A binder for this site on beta-hydroxyacyl-ACP dehydratase, from Planctomycetota, faces a problem of mixed chemistry. Hydrophobic side chains lie among acids, bases and exposed backbone, and any polar group that the binder covers needs a partner to replace the water it loses.

The target sequence is: MSIDAIIDPATIDTEQVVFGPEEIRRRNFQRNDMELLHRIVHFDPENSTIAGVHEVKDDAFWTSGHFPDRPLLPGVLMIETAGQLCSFYYGEASGNEDDIVGFAACENVRFKGIVEPGNELLMVGEMIALRSRLAKFSAQGYVNGERVFEGTIVGMKI

The starting design is a minibinder of 63 residues: SDYLEINGKRVLLDVDDDTDIKFVVADKDEELEKEIKKRYPNVKATEVPVGDGRTYVRYEIKN

Predicted complex (target, then binder):
Amino acid sequence: MSIDAIIDPATIDTEQVVFGPEEIRRRNFQRNDMELLHRIVHFDPENSTIAGVHEVKDDAFWTSGHFPDRPLLPGVLMIETAGQLCSFYYGEASGNEDDIVGFAACENVRFKGIVEPGNELLMVGEMIALRSRLAKFSAQGYVNGERVFEGTIVGMKI
Amino acid sequence: SDYLEINGKRVLLDVDDDTDIKFVVADKDEELEKEIKKRYPNVKATEVPVGDGRTYVRYEIKN
């Protein structure tokens, strides 16, 4: 049974840049091939929601191996994209530029669709709990308006 | 759920009373800020302009 949408993905302008790559790098420590979150396209602090885009490239590091002759975005990288979105929201909320937020847990993760090179993965999130050392974040991923991922991310300052 | 409602707006709040820090992030709103400062006189506020033309405010509340 599907979980209700955090935000109707059709209402999000995926070309809007609310925070660009430089702003993301100020909060998130991933670099290079691990930079999976390319822009923030929605930020609504009144409702504690955020959305970002992962541009799925045909030359990404995983394409040759997952899988040969059929590149498909690994499910664990959808989780990682959600984690980077959670970490970014935590950093903007706390104002912290120096702390690394690591995964403490992932809960109720479901992969509901295939993601391929050329797709734009829209990750939508809602911050459920936010403390000085802890963030709990509900996430839902979409390709072309269809849900492909959902789960809960628990991040913790290391 | 972990949120605070001020002037009909929901903002995220840690509801665990034993934490040292609570965060409120909201669009810049003079009346909202006045209520936050009334309830939390020692709050630290930081304004952040963003790419869509809005300014949001980060409030850091310490016990």

All structures and binding effects here are predictions from modelled interfaces, and none is measured. Each variant is made from the best binder so far, called the template, and compared with it.

Is the interaction with the target likely to be reinforced by V50→S, at a strand position where valine rests against target V18 and F19? No, it is likely undermined. The variant has no reliable modelled placement, so its contacts are unknown. A small polar serine is probably a poor partner for these two hydrophobic side chains.

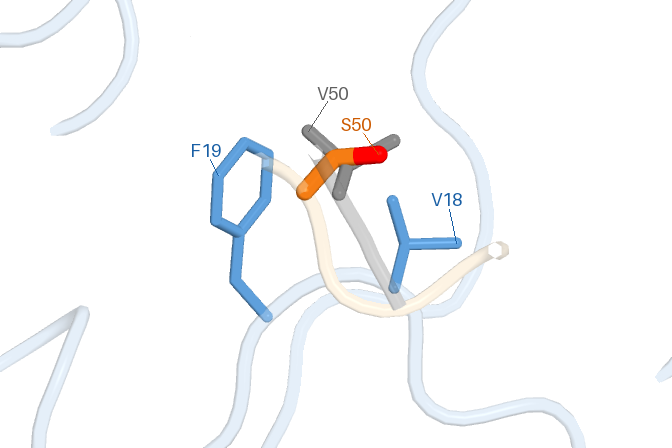
V50→S is overlaid on the template's pose, with the old side chain in gray, the new one in orange, and target V18 and F19 in blue. Here and below, any dashes link polar atoms that lie close in one sampled model; the text counts only contacts that most of the models share.

Binder F23 lies against target A93 and S94, binder V25 meets target P45 and A93, and binder G51 shares a backbone hydrogen bond with target V18. Where does a variant with F23→V, V25→I and G51→S land relative to the template? Below it, in the prediction, and with an uncertain position on the target. Losing the aromatic ring or the flexible glycine could matter, but the mutations cannot be judged separately.

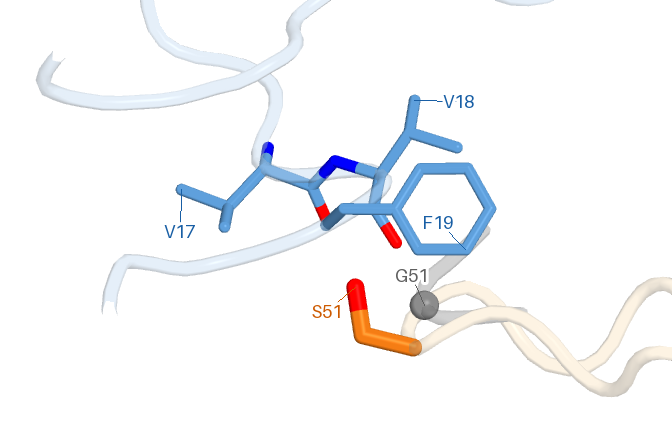
G51→S is overlaid on the template's pose beside target V17, V18 and F19.

Is the F23→W variant, which changes only the ring covering target A93 and S94, worth pursuing for binding? No, it is predicted to bind worse. No dependable arrangement emerges, though one plausible reading is that tryptophan's double ring is too bulky to sit against this part of the target helix.

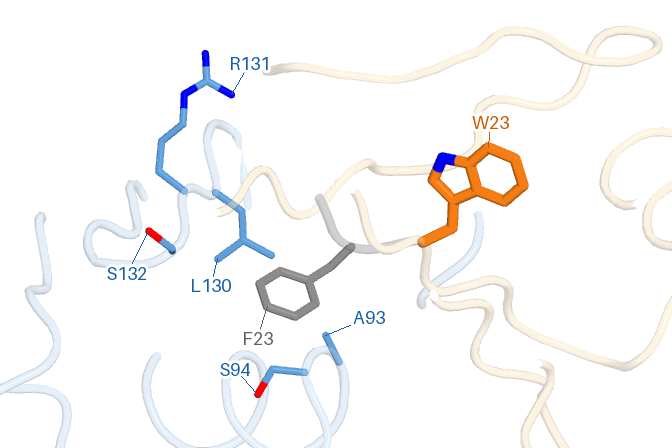
F23→W is shown with target A93, S94 and L130 to S132.

Binder R58 forms a salt bridge and a hydrogen bond with target E92 and runs along target A93 to G95. Binder F23 touches target A93 and S94, and binder V25 touches target P45 and A93. Would F23→Y, V25→I and R58→L together make a stronger or a weaker candidate? Weaker, the prediction suggests. The new contacts are unresolved. Leucine cannot reproduce arginine's polar bonds, which may contribute, although the other mutations could share the blame.

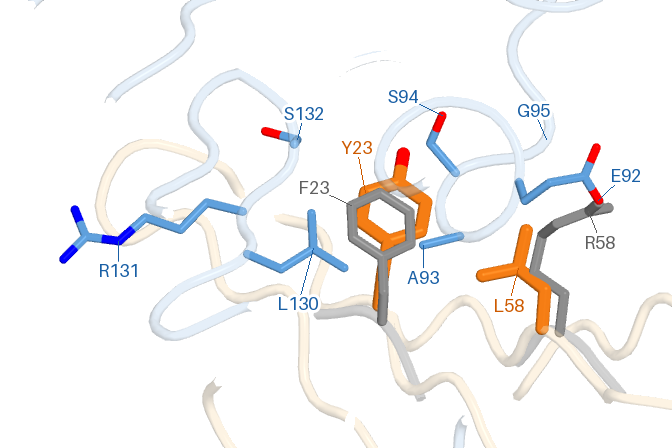
R58→L and F23→Y are overlaid on the template's pose near target E92 to G95 and L130.

Is the interaction likely to be reinforced by D52→K, in the binder loop that leans on target Q16 and V18? No, it is likely undermined. The binder cannot be placed with confidence. Reversing the charge and lengthening the side chain may disturb the loop that carries the neighbouring backbone bond to target V18.

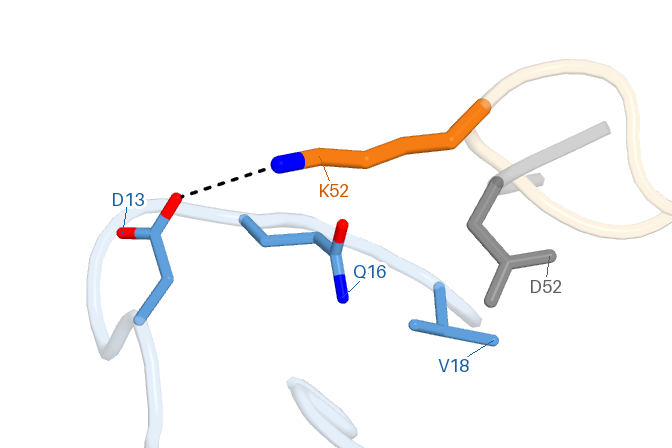
D52→K is shown with target D13, Q16 and V18.

Binder S1 only grazes target I128. Where does the S1→W variant land relative to the template? It is predicted to fall below it. No clear binding geometry results, and the faint original contact does not explain the loss.

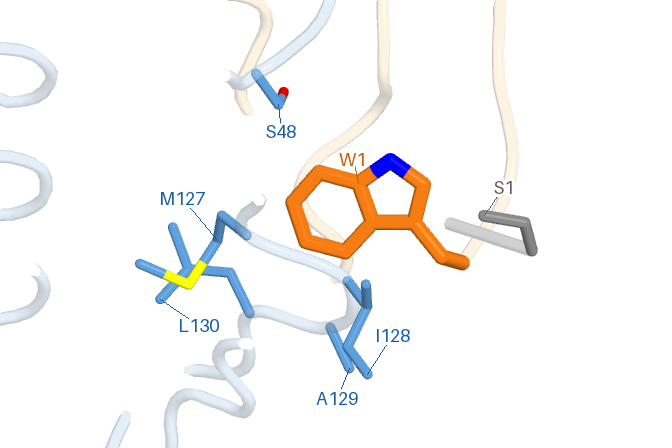
S1→W is shown with target S48 and M127 to L130.

Is R10→I, which replaces an arginine in marginal contact with target P45 and E46, worth pursuing for binding? No, the variant is expected to bind worse. Its placement is uncertain, but removing a positive charge near the acidic target E46 may cost some attraction.

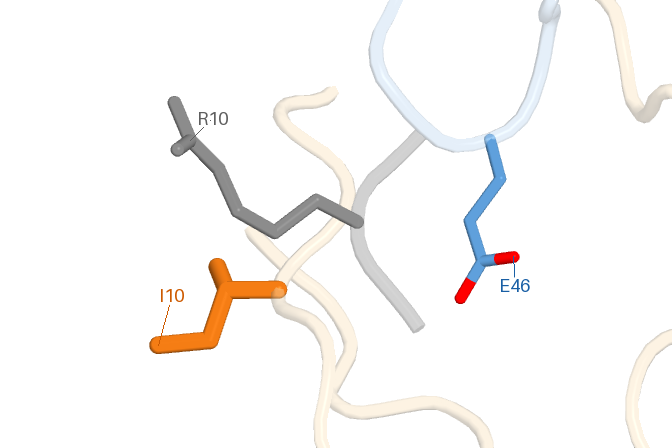
R10→I is overlaid on the template's pose beside target E46.

Binder D16 just brushes target R131. Would the D16→F variant be a stronger or a weaker candidate? Weaker, as computed, and without a trustworthy model of the complex. An acid probably suits this arginine-bearing target loop better than a large nonpolar ring does.

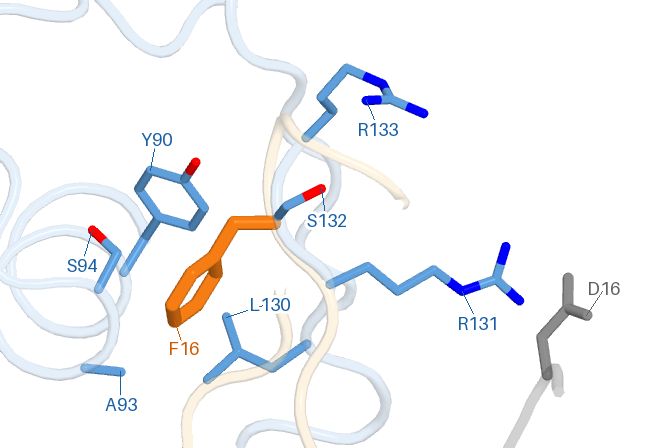
D16→F is overlaid on the template's pose near target Y90 and L130 to R133.

Binder Y56 nestles against target F19 and F43 and hydrogen-bonds to target E92, which also pairs with binder R58. Binder V25 sits on target P45 and A93. Is the interaction likely to be reinforced by V25→L, Y56→I and R58→T? No, it is likely undermined. The new contacts cannot be read reliably. Removing an aromatic ring and both partners of target E92 is a plausible cause, though no single mutation is isolated.

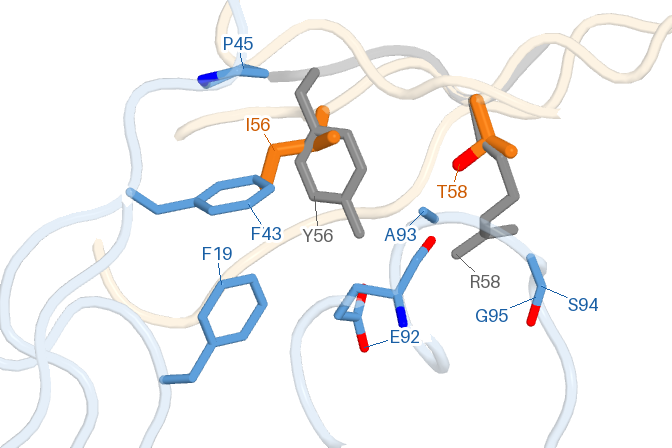
R58→T and Y56→I are overlaid on the template's pose near target F19, F43 and E92 to G95.

Binder D14 rests on target R131, binder V48 hardly reaches target E92, and binder V50 covers target V18 and F19. Where does a variant with D14→G, V48→R and V50→L land relative to the template? Far above it in predicted binding, so it becomes the template with all three mutations.

Binder L50 keeps valine's partners and also reaches target F43. Binder R48 takes over the salt bridge to target E92 from binder R58, despite lying near the positive target R26 and R27. Binder G14 only skims target L130, but binder V15 gains a backbone hydrogen bond to that residue, and binder D17 gains a salt bridge to target R131. Fuller hydrophobic cover, the new charge pairs and closer backbone pairing may all help, and their shares cannot be separated.

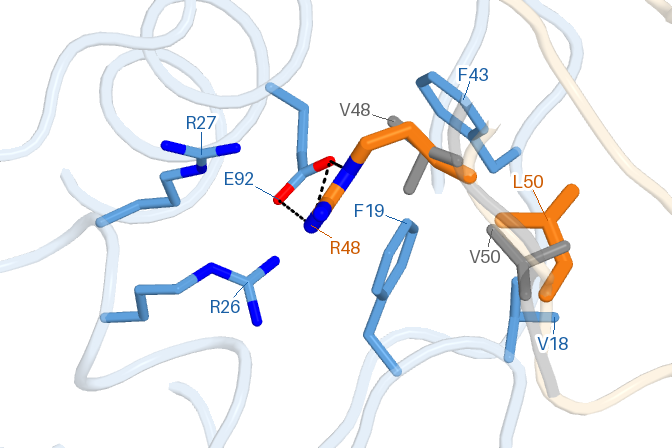
V50→L and V48→R are shown with target V18, F19, F43, R26, R27 and E92.

Binder V15 pairs its backbone with target L130 and S132 and lies against target R131. Is the V15→R variant worth pursuing for binding? Yes, it is predicted to bind better, and the mutation is carried forward. Arginine keeps those contacts, though it brings a like charge near target R131. Binder D17 loses its salt bridge to that residue, while binder R58 regains a hydrogen bond to the backbone of target E92. These mixed changes do not readily explain the gain.

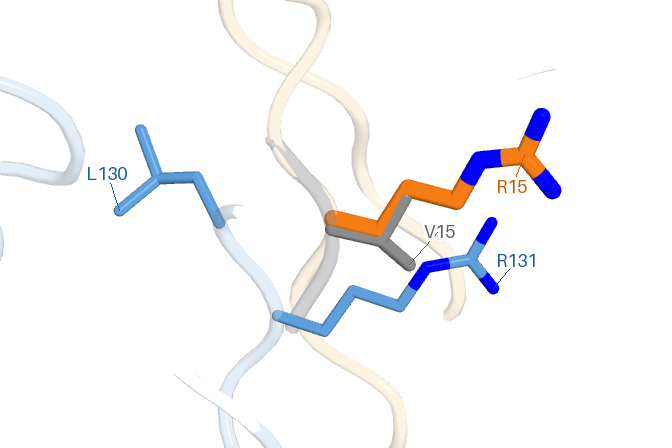
V15→R is shown with target L130 and R131.

Would G51→S alone, at the glycine whose backbone bonds to that of target V18, make a stronger or a weaker candidate? Much weaker, by prediction. Serine touches target V18 and hydrogen-bonds to the backbone of target V17 and V18, but the original backbone-to-backbone bond is gone. Elsewhere, binder D16 loses a salt bridge to target K157, and binder D17 loses hydrogen bonds to target S132 and R133. Glycine may permit a loop shape that keeps the whole binder well seated.

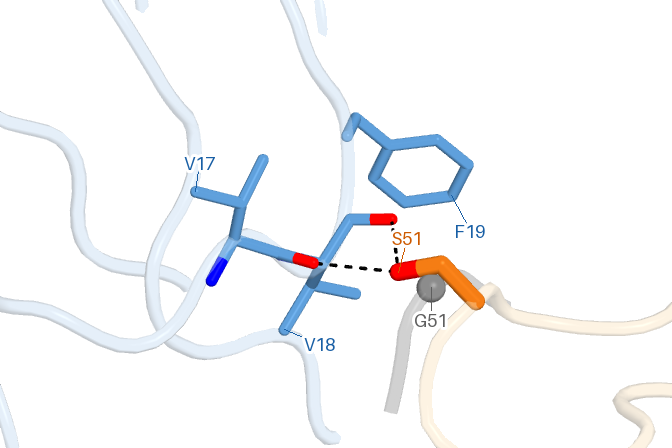
G51→S is shown with target V17, V18 and F19.

Is the interaction likely to be reinforced by D52→W, where aspartate lies against target Q16 and V18? No, it is likely undermined severely, and no convincing bound arrangement appears. Since lysine also fares poorly here, this loop may need a short side chain, a negative charge, or both.

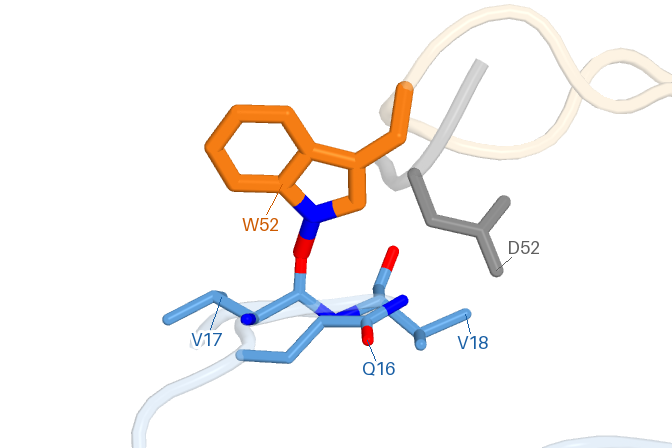
D52→W is shown with target Q16, V17 and V18.

Binder G14 makes only glancing contact with target L130. Where does the G14→Q variant land relative to the template? Far below it, as modelled. Glutamine does settle against target L130, but the salt bridges from binder K9 to target E46 and from binder D16 to target K157 disappear. A side chain here may shift the strand, an idea consistent with the earlier gain when glycine replaces aspartate alongside other mutations.

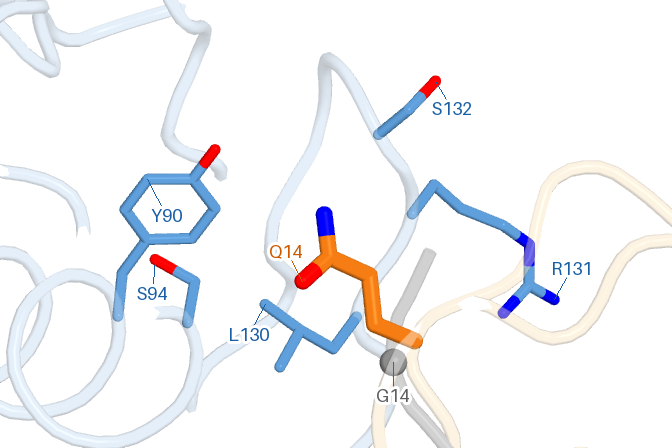
G14→Q is shown with target Y90, S94 and L130 to S132.

Binder D27 sits close to two like charges, target D44 and E46. Is the D27→R variant worth pursuing for binding? No, it is predicted to bind far worse. Arginine forms a salt bridge with target E46, but binder R15 loses its packing against target R131, and binder D17 loses its hold on target R133. The local charge pair seems to come at the expense of the fit along that target loop.

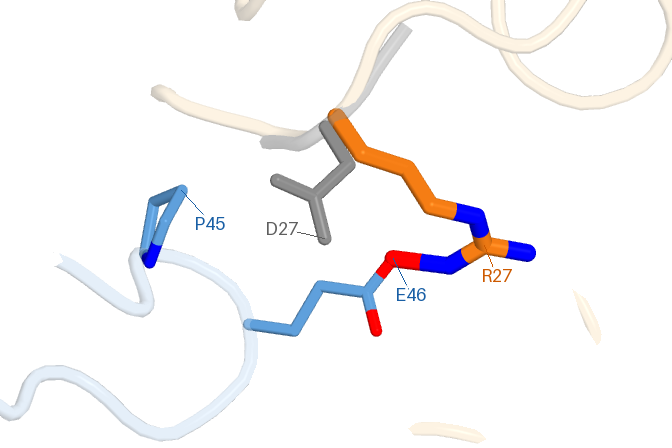
D27→R is shown with target P45 and E46.

Binder L13 lightly touches target L130, binder R15 pairs with the backbone of target L130 and S132, and binder D17 hydrogen-bonds to target S132 and R133. Would L13→W, R15→E and D17→L together make a stronger or a weaker candidate? Far weaker, the prediction indicates, with no well-defined placement. Leucine cannot supply aspartate's side-chain hydrogen bonds, but the added bulk at binder position 13 or the charge reversal at 15 could matter as much.

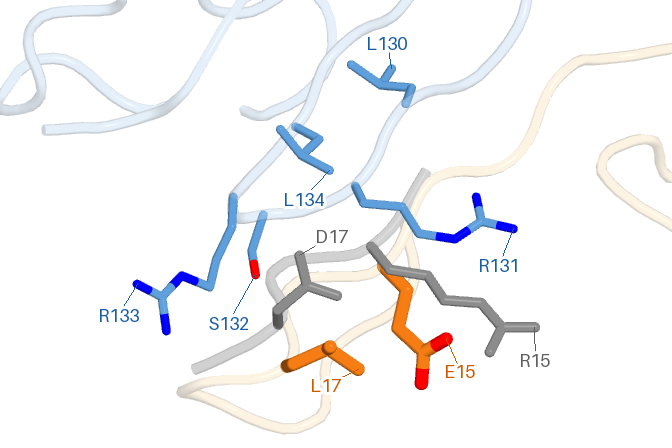
R15→E and D17→L are shown with target L130 to L134.

Is the interaction likely to be reinforced by V11→Y, at a strand position with no consistent target contact? Yes, it is likely reinforced, and this variant becomes the template. Tyrosine itself only brushes target E46. Binder L12 gains contact with target I128 and leaves target S48, the backbone of binder D27 bonds to target E46, and binder R15 stops packing against target R131. The benefit may therefore be indirect, arising from how the neighbouring residues sit.

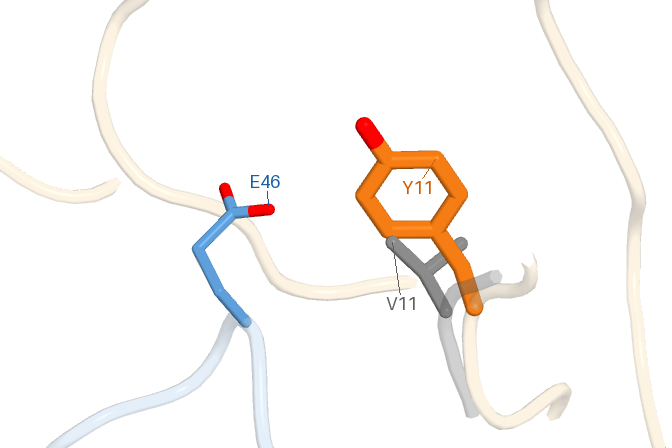
V11→Y is shown with target E46.

Binder R54 donates a hydrogen bond to the backbone of target F43. Where does the R54→D variant land relative to the template? Below it in computed binding. Aspartate makes no lasting target contact, and binder L50 also loses touch with target F43. The likely reason is that a short acid has neither the reach nor the donor groups to bond with a backbone carbonyl.

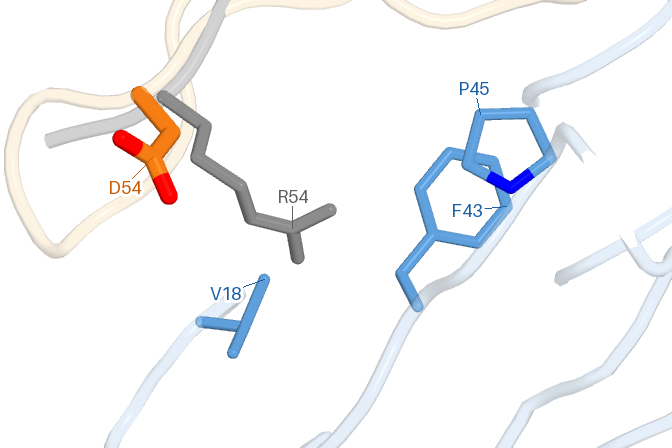
R54→D is shown with target V18, F43 and P45.

Binder F23 now covers target A93, S94 and L130. Is F23→Y alone worth pursuing? Not for binding, which is predicted to be about unchanged, so the template keeps phenylalanine. Tyrosine touches the same target residues, suggesting that the shared ring does the work and the hydroxyl adds little.

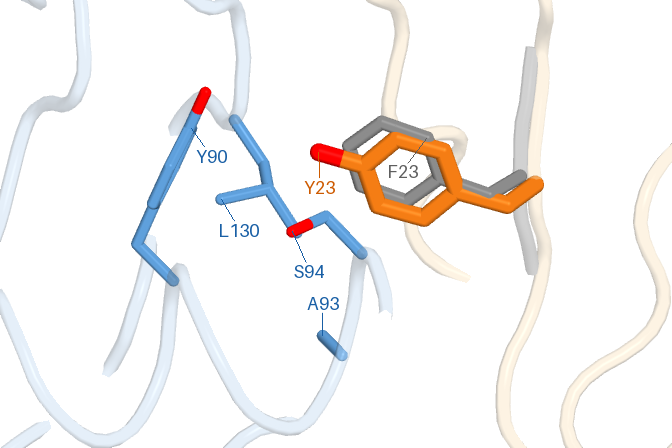
F23→Y is shown with target Y90, A93, S94 and L130.

The best design overall carries V11→Y, D14→G, V15→R, V48→R and V50→L. Its interface is modelled with confidence, and it is predicted to bind far better than the starting design.

Its sequence is: SDYLEINGKRYLLGRDDDTDIKFVVADKDEELEKEIKKRYPNVKATERPLGDGRTYVRYEIKN

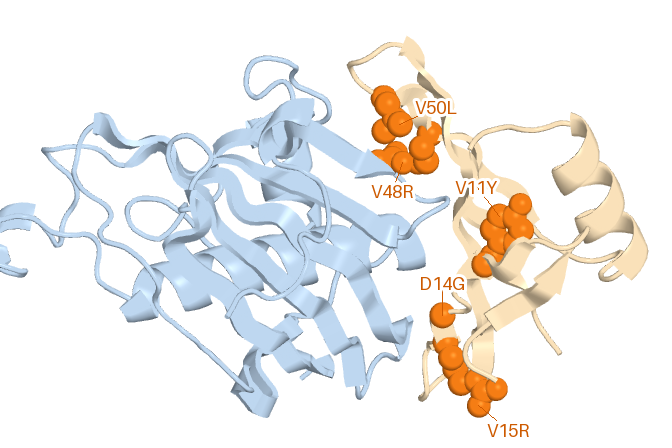
The final complex shows the target in pale blue and the binder in pale orange, with side chains that differ from the start as orange spheres.

The predictions favor hydrophobic side chains of well-matched size. Binder L50 covers target V18, F19 and F43, and a single aromatic ring, F or Y, at binder position 23 covers target A93, S94 and L130. Binder L12 and V25 add packing, though neither is tested alone.

They also favor close backbone pairing, from binder G51 to target V18 and from binder R15 to target L130 and S132, with glycine at binder position 14. Arginine at binder position 15 and tyrosine at 11 are preferred to valine, for reasons the contacts leave unclear. Among the polar contacts, binder R48, Y56 and R58 surround target E92, binder R54 reaches the backbone of target F43, and binder K9 pairs with target E46. The acidic binder residues D16, D17 and D18 meet target K157, S132 and R133.

The predictions argue against serine at binder positions 50 and 51, glutamine at 14, tryptophan at 1 or 23, long or bulky side chains at 52, nonpolar replacements at 10 or 16, and an acid at 54. They also discourage gaining one attractive contact, as arginine does at binder position 27, at the cost of the fit along the target's R131 to R133 loop.